Exposed strand edges pose a chemical problem: their backbone groups hydrogen-bond readily with water, so a binder must replace those bonds while also fitting the mixture of oily and charged side chains nearby. This site, on a bacterial SAM-dependent methyltransferase, presents that problem to a 75-residue minibinder.

Target sequence: KLKLKFPDAKTVHTDIMKYDPKEKFDYIFISSGSVSLFTDIDICKQILIRIKNWLLKTGKFVFAVDTIKNRCIDDNDYNIAVSVKTKENFEILLKSKNYYEEQTQTQFSPSIYEMYNNTELLQSEFMDFQTHLYKYGEMEQYLKEVGFTQVKTFSSFEKEIAVNDKCDMFLFECGFL

Starting binder: SYIKGLAYKIRYPKRGKIPVVFLRGRLPDLLKAKNAILIFPDPDSDDDDDIEEEIEEILEEYKEKGKNFAILYID

Predicted starting complex, target first:
Amino acid sequence: KLKLKFPDAKTVHTDIMKYDPKEKFDYIFISSGSVSLFTDIDICKQILIRIKNWLLKTGKFVFAVDTIKNRCIDDNDYNIAVSVKTKENFEILLKSKNYYEEQTQTQFSPSIYEMYNNTELLQSEFMDFQTHLYKYGEMEQYLKEVGFTQVKTFSSFEKEIAVNDKCDMFLFECGFL
Amino acid sequence: SYIKGLAYKIRYPKRGKIPVVFLRGRLPDLLKAKNAILIFPDPDSDDDDDIEEEIEEILEEYKEKGKNFAILYID
């Protein structure tokens, strides 16, 4: 199934904490700011240690995180955030109730997804989304703590050097030496 | 699930904060690598046609040059 998308690539679907590649890489990229989804920082550091051990001494690890600028205004109740139609012409509503926990820098966005055929509810699903929002310098410190000796921090994929947390993202390029 | 996969795609692009990555222009060092791995949050979350097409082009270049390219989907 995954191979049907990219038949010439070696594809695996597994828990990152259980993944055991038989080789090391000279380039590792984590997409879509997914590191921010690991809101337990100790677990996040364990993942970073595993990534470091998969990287060749000359390799480069690249990823992005969400910044504290991404904090949402707290909601009192669930609000419809998005409405879209599927290819089958069903309507999907996304309802979310955002709240931010400052002590842990965690943006909570519990969400209810409802799929309709006209007025008939076909399916509903609750998803508990949460992300850790990073302050300037915070992830850099974690990366150095886990053993990356060269870390570059940018405010975008255009690679402007990050100088504060007034940007929407931090992009890191990590390695050794 | 189907609705979970579709909702995941809606949520990430609609937040507008996590970049849609055009790999060649944004990850130029990927083109120089010999043994690379890309890690995605969920198989259902990577349905962006532009990203899929670009990954296929990079895979073809890797294959022509005898390089290795892996993809990991995480839970």

Every structure and binding verdict here comes from computation, with no experimental measurement behind it. Each design is made from and compared with the baseline, the best design so far. At the start, two binder strands pair with the target's backbone, and three helices rest against the surrounding surface. All edits are to the binder.

What happens with Tyr73 to Phe, in the second strand?

Prediction: Affinity is expected to fall. The backbone still pairs with target Val12 and Thr14, and the ring stays against His13 while trading Leu2 for Thr11. Binder Pro43 loses its contacts with target Leu2 and Lys5, but the contacts do not establish that the hydroxyl itself matters.

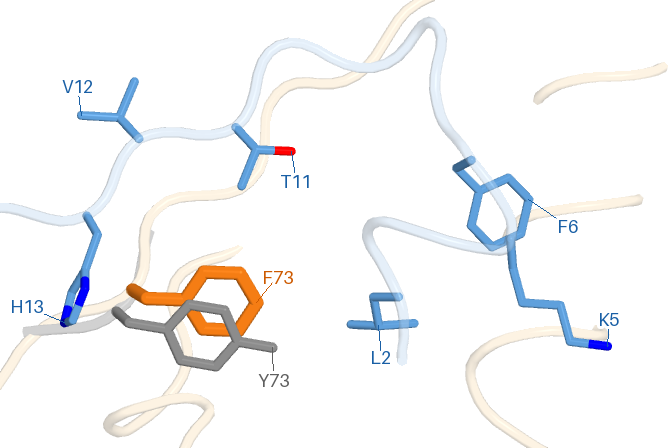
Tyr73 to Phe, with the old side chain gray, the new one orange, and target residues, including Leu2, Thr11 and His13, blue. The close-ups each come from a single predicted structure, whose polar contacts are dashed; some don't hold up in repeat predictions, and the text doesn't count them.

How do Tyr12 to Phe, Leu27 to Arg, Pro41 to Asn and Phe69 to Leu fare together?

Prediction: The combination is predicted to boost binding and becomes the baseline. In a binder loop, Asn41 hydrogen-bonds to target Ser34, which proline only grazed. Binder position 27 gives up target Phe29, which binder Phe22 now contacts, and position 69 loses its backbone bond to target Lys10. An amide plausibly suits the serine-rich target loop, but this design cannot assign credit to any one edit.

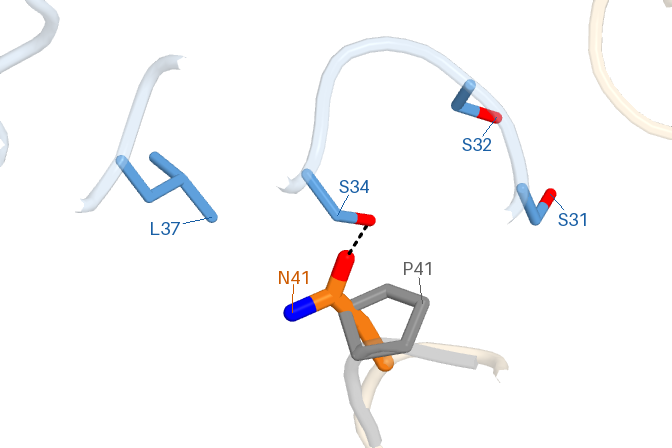
Pro41 to Asn beside target Ser31, Ser32, Ser34 and Leu37.

What about the helix edits Leu6 to Ile, Arg15 to Ile, Glu52 to Arg and Leu59 to Ile?

Prediction: The calculation disfavors this set. Salt bridges from binder Arg15 to target Asp66 and from binder Glu52 to target Lys5 disappear, and position 6 leaves target Tyr113. New packing between Ile15 and target Met169 may be too little to replace those interactions.

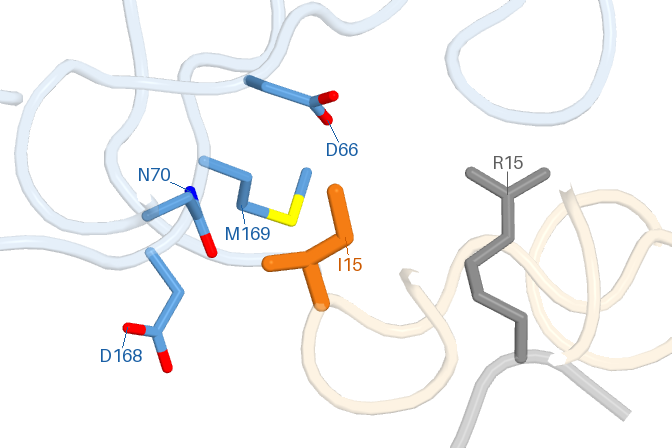
Arg15 to Ile near target Asp66 and Met169, with the old binder overlaid on the new pose.

What follows from Arg15 to Tyr, Phe40 to Leu, Leu59 to Val and Ile74 to Asn?

Prediction: Predicted affinity is lower. Binder Tyr15 reaches target Asp66 with a hydrogen bond in place of the salt bridge. In the binder's strands, Leu40 loses the ring's packing against target Phe29, and Asn74 only brushes target Ile16 and Phe38. Thinner nonpolar contact is a plausible cause.

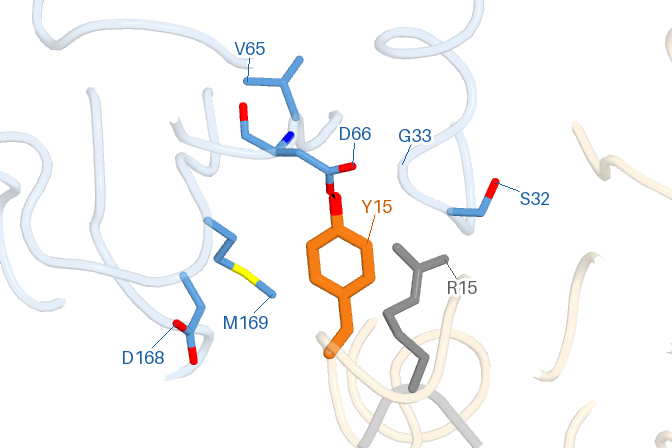
Arg15 to Tyr with target Gly33, Asp66 and their neighbors.

How does the design respond to Ile3 to Val, Pro19 to Leu, Leu23 to Ala and Asn68 to Ala?

Prediction: These edits are expected to reduce affinity sharply. No reliable bound arrangement emerges, so the new contacts are unknown. In the baseline, Ile3 lies against target Tyr113, Leu23 against target Phe29, and Asn68 hydrogen-bonds to target Glu23. Shortening all three may remove too much support, though Leu19 could also contribute.

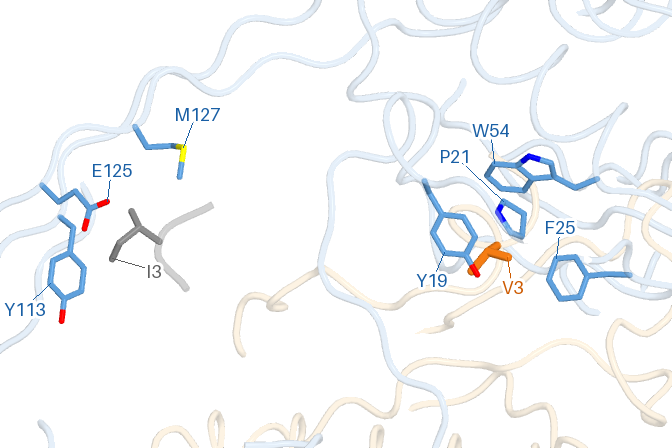
Ile3 to Val, overlaid on the earlier pose, with target Tyr113, Glu125 and Met127.

What does Pro19 to Thr do in the second helix?

Prediction: The calculation favors it, and Thr19 joins the baseline. Proline only skimmed target Ser31 and Ser32, whereas threonine settles against Ser31. Binder Arg11 and Phe12 also gain contact with target Phe129. A small polar side chain may fit this loop better, and restoring a backbone NH may help the helix.

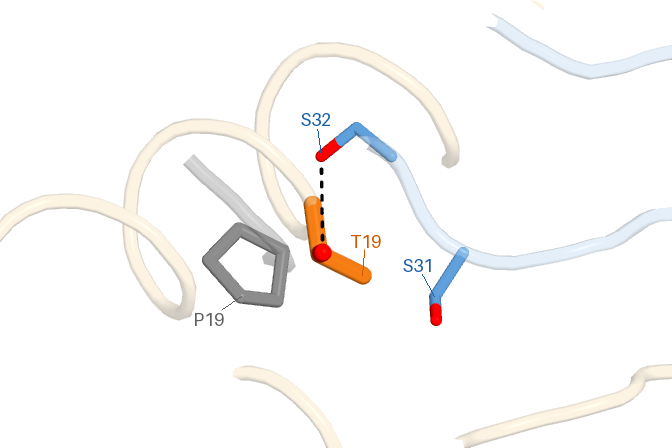
Pro19 to Thr beside target Ser31 and Ser32.

What comes of reversing a charge in the third helix, Glu56 to Lys?

Prediction: Predicted affinity is essentially unchanged, and the baseline keeps Glu56. Both side chains lean on target Phe6, suggesting that this contact uses their carbon stems and cares little about the charge at the tip.

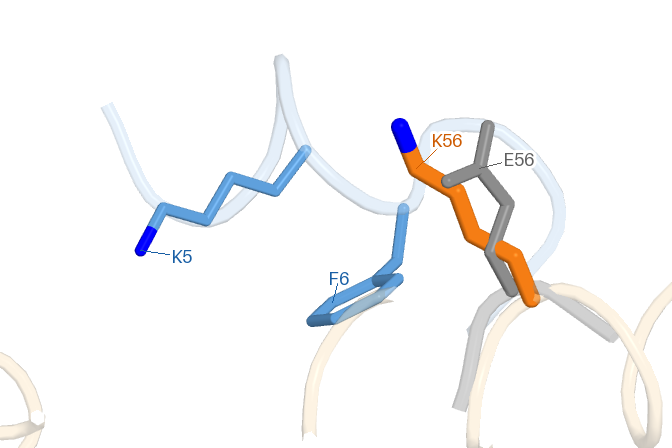
Glu56 to Lys next to target Lys5 and Phe6.

How does Ala36 to Pro fare in the first strand?

Prediction: It is predicted to diminish binding greatly. Alanine rested against target Tyr27, while proline meets target Glu23 in a shifted pose. Distant contacts go too, including binder Phe12 with target Phe129. Proline lacks a backbone NH and restricts backbone angles, so it probably distorts a strand that positions the rest of the binder.

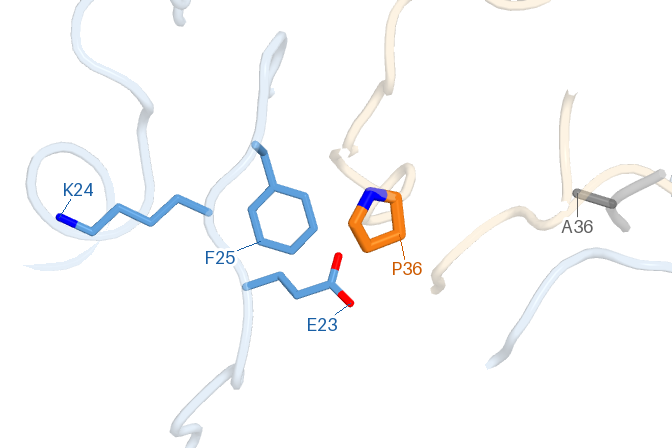
Ala36 to Pro near target Glu23, Lys24 and Phe25, with the old binder overlaid on the new pose.

What is the effect of Leu6 to Tyr, Arg11 to Ser, Glu60 to Trp and Tyr73 to Thr?

Prediction: This design is strongly disfavored by the calculation. In the first helix, position 6 loses target Ile92, and position 11 loses target Ser109 and Phe129. Binder Thr73 keeps the strand pairing and hydrogen-bonds to target His13, while binder Trp60 reaches target Phe6. Loosening the first helix may outweigh these gains.

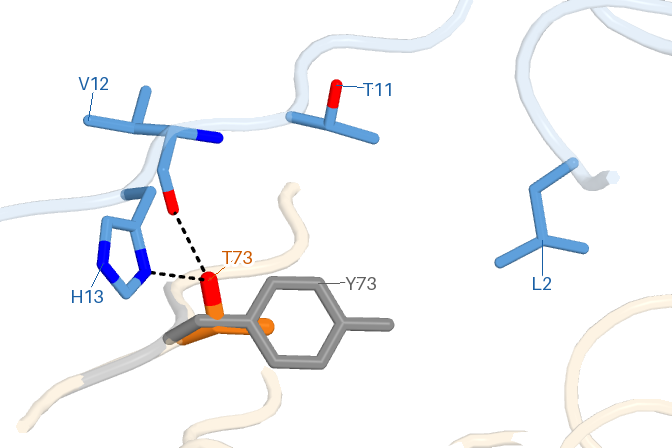
Tyr73 to Thr with target Leu2, Thr11, Val12 and His13.

What happens with Leu72 to Asn, in the second strand?

Prediction: Predicted affinity is far lower. Leucine nestled against target Val12 and Tyr19, which asparagine hardly reaches. The two side chains are broadly similar in shape, so the likely problem is a water-loving amide facing a nonpolar patch.

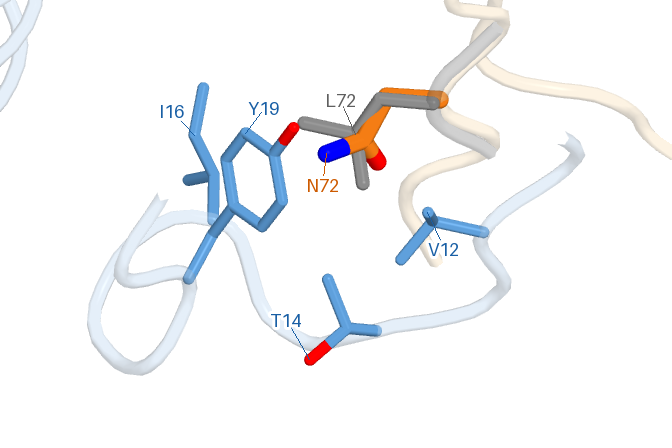
Leu72 to Asn among target Val12, Thr14, Ile16 and Tyr19.

And Tyr73 to Leu, one position along?

Prediction: Computed binding holds about level, and Tyr73 stays in the baseline. Leucine preserves the backbone bonds to target Val12 and Thr14 and the contact with His13, exchanging Thr11 for Leu2. Neither ring nor hydroxyl seems essential, and the contacts leave unexplained why phenylalanine fares worse.

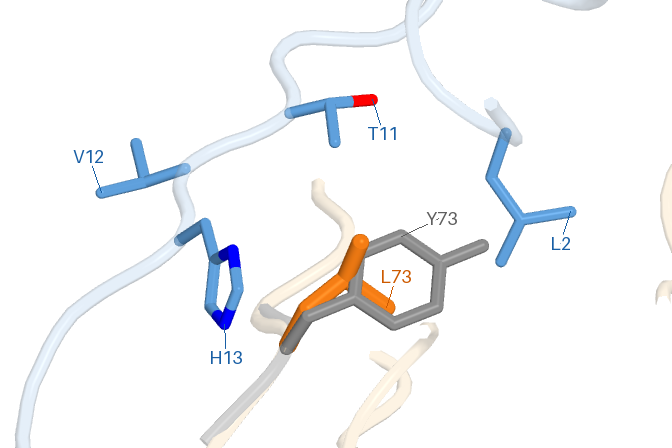
Tyr73 to Leu with target Leu2, Thr11, Val12 and His13.

What does Leu72 to Gln do?

Prediction: A large loss of affinity is expected. The binder can no longer be placed with confidence. Glutamine is longer than asparagine but similarly polar, which supports the inference that target Val12 and Tyr19 need a hydrophobic partner.

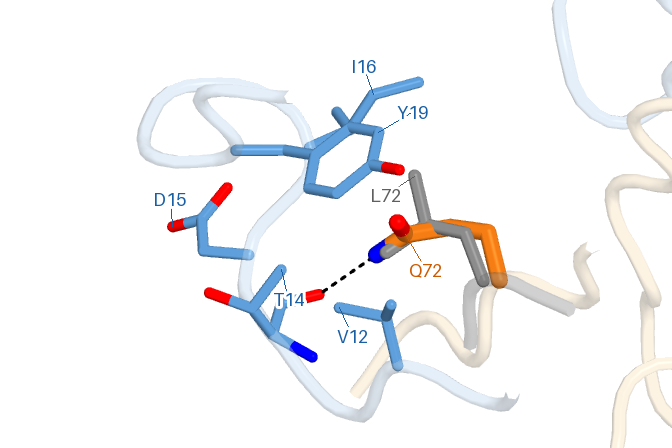
Leu72 to Gln near target Val12, Ile16 and Tyr19.

How do Leu23 to Ile, Ile37 to Thr, Ile55 to Pro and Leu72 to Lys fare together?

Prediction: They are predicted to diminish binding severely, and no dependable pose results. Binder Ile37 had packed against target Tyr19, Phe25 and Ile28, so both strands now offer polar residues where nonpolar ones met Tyr19. That fits the other position 72 results, although proline might also disrupt the third helix.

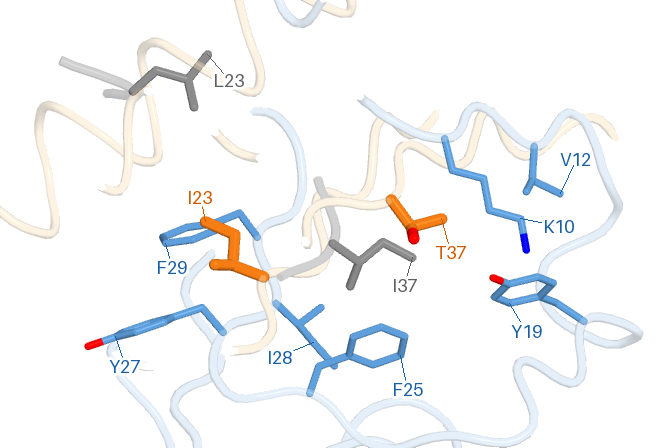
Ile37 to Thr and Leu23 to Ile with target Tyr19, Phe25, Ile28 and Phe29.

What about Leu69 to Phe, which restores the starting residue?

Prediction: The calculation disfavors the reversal, so Leu69 stays. Either residue makes only glancing contact with target Ala9 and Lys10, and binder Leu59 loses its packing against target Ala9. Leucine is preferred in this setting, but its own contacts do not show why.

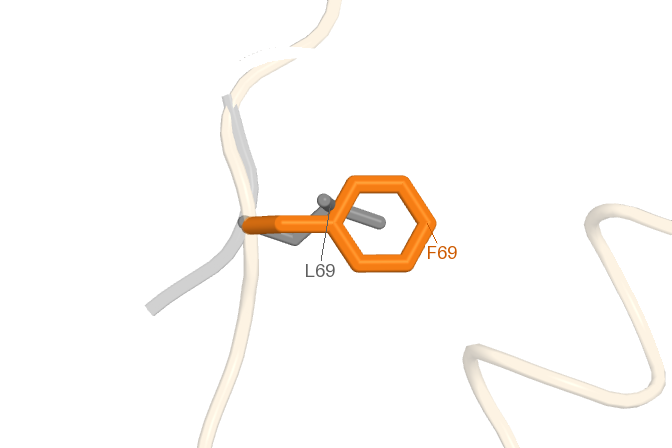
Leu69 to Phe, with no target residue near enough to be drawn.

What follows from Arg11 to Glu, Ile37 to Leu, Ile74 to Val and Asp75 to Arg?

Prediction: The set is expected to reduce affinity. Binder Leu37 keeps its strand pairing and adds target Trp54, but the shorter Val74 loses target Phe38. Binder Glu11 hydrogen-bonds to target Tyr113 instead of Ser109, and Arg75 swaps a bond to target His13 for backbone pairing with Thr14. Any of these trades could carry the cost.

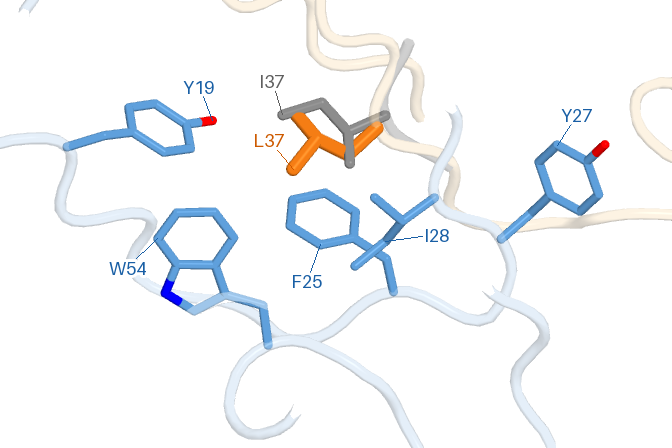
Ile37 to Leu among target Tyr19, Phe25, Ile28 and Trp54.

How does the design respond to Tyr8 to Ala, Thr19 to Val, Ala33 to Phe and Glu60 to Leu?

Prediction: Predicted affinity is much lower, with no trustworthy complex to inspect. In the baseline, Thr19 touches target Ser31 and Ala33 touches target Tyr27, while the other two positions make little contact. Losing the hydroxyl or crowding Tyr27 with a ring could matter, but both ideas are conjecture.

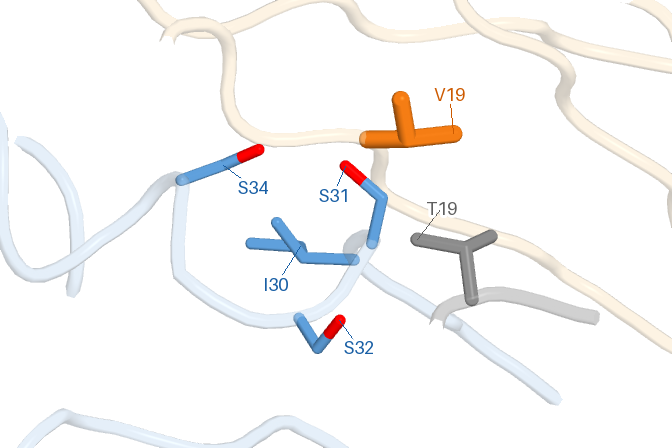
Thr19 to Val, overlaid on the earlier pose, with target Ile30, Ser31, Ser32 and Ser34.

What does Phe22 to Arg do in the second helix?

Prediction: The calculation shows no clear preference, and the baseline retains Phe22. Arginine keeps contact with target Phe29, Phe63 and Phe157 but loses Val62, Ala64 and Leu171. Its new hydrogen bonds to target Ser32 and the Ile30 backbone may offset the missing packing.

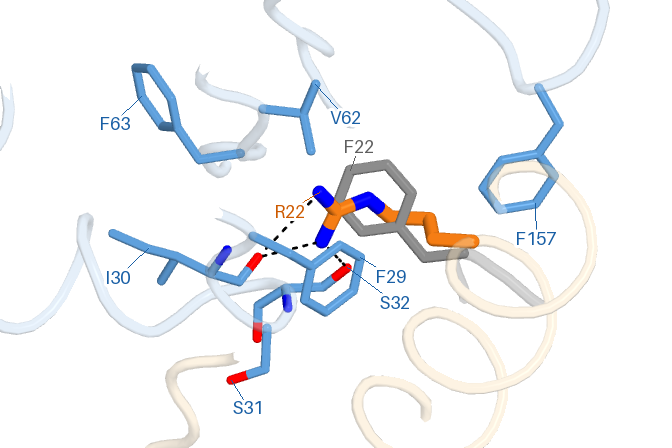
Phe22 to Arg with target Phe29, Ile30, Ser32 and Phe157.

Which design is best overall?

It is the baseline established by Pro19 to Thr, which also carries Tyr12 to Phe, Leu27 to Arg, Pro41 to Asn and Phe69 to Leu. The calculation strongly favors it over the start and models its interface with confidence.

Final binder: SYIKGLAYKIRFPKRGKITVVFLRGRRPDLLKAKNAILIFNDPDSDDDDDIEEEIEEILEEYKEKGKNLAILYID

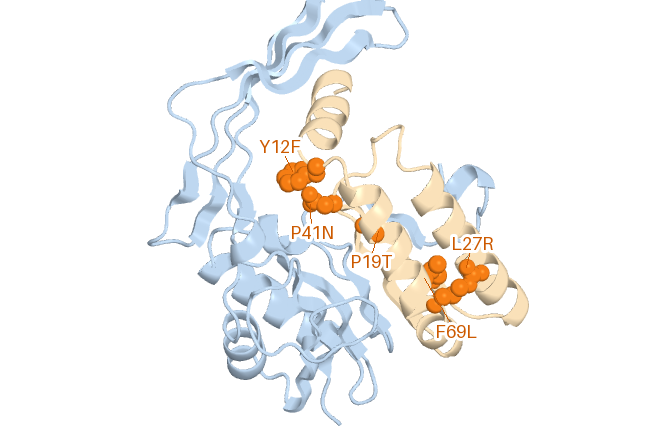
The whole final complex, with the target pale blue, the binder pale orange, and side chains that differ from the start as orange spheres.

What does this target want from a binder?

The predictions favor two regular strands that combine backbone pairing with hydrophobic packing. Binder Asn35, Ile37 and Ile39 pair along target Asp26 to Ser31, while binder Ile71 and Tyr73 pair along target Lys10 to Thr14. The clearest side-chain preference is for nonpolar Leu72 against target Val12 and Tyr19. Binder Ile37 and Ile74 extend that oily surface, though their edits come only in combinations.

Around the strands, the predictions favor threonine at binder position 19 and leucine at 69. The best design also offers Asn41 and Arg11 to target Ser34 and Ser109, and sets Phe22 against the patch around target Phe29. There is latitude in the binder for arginine at 22, lysine at 56 and leucine at 73.

The predictions argue against polar residues at binder position 72, proline at 36, and phenylalanine at 69 or 73. More tentatively, they discourage stripping contacts from the first helix or giving up salt bridges, even when new contacts appear elsewhere.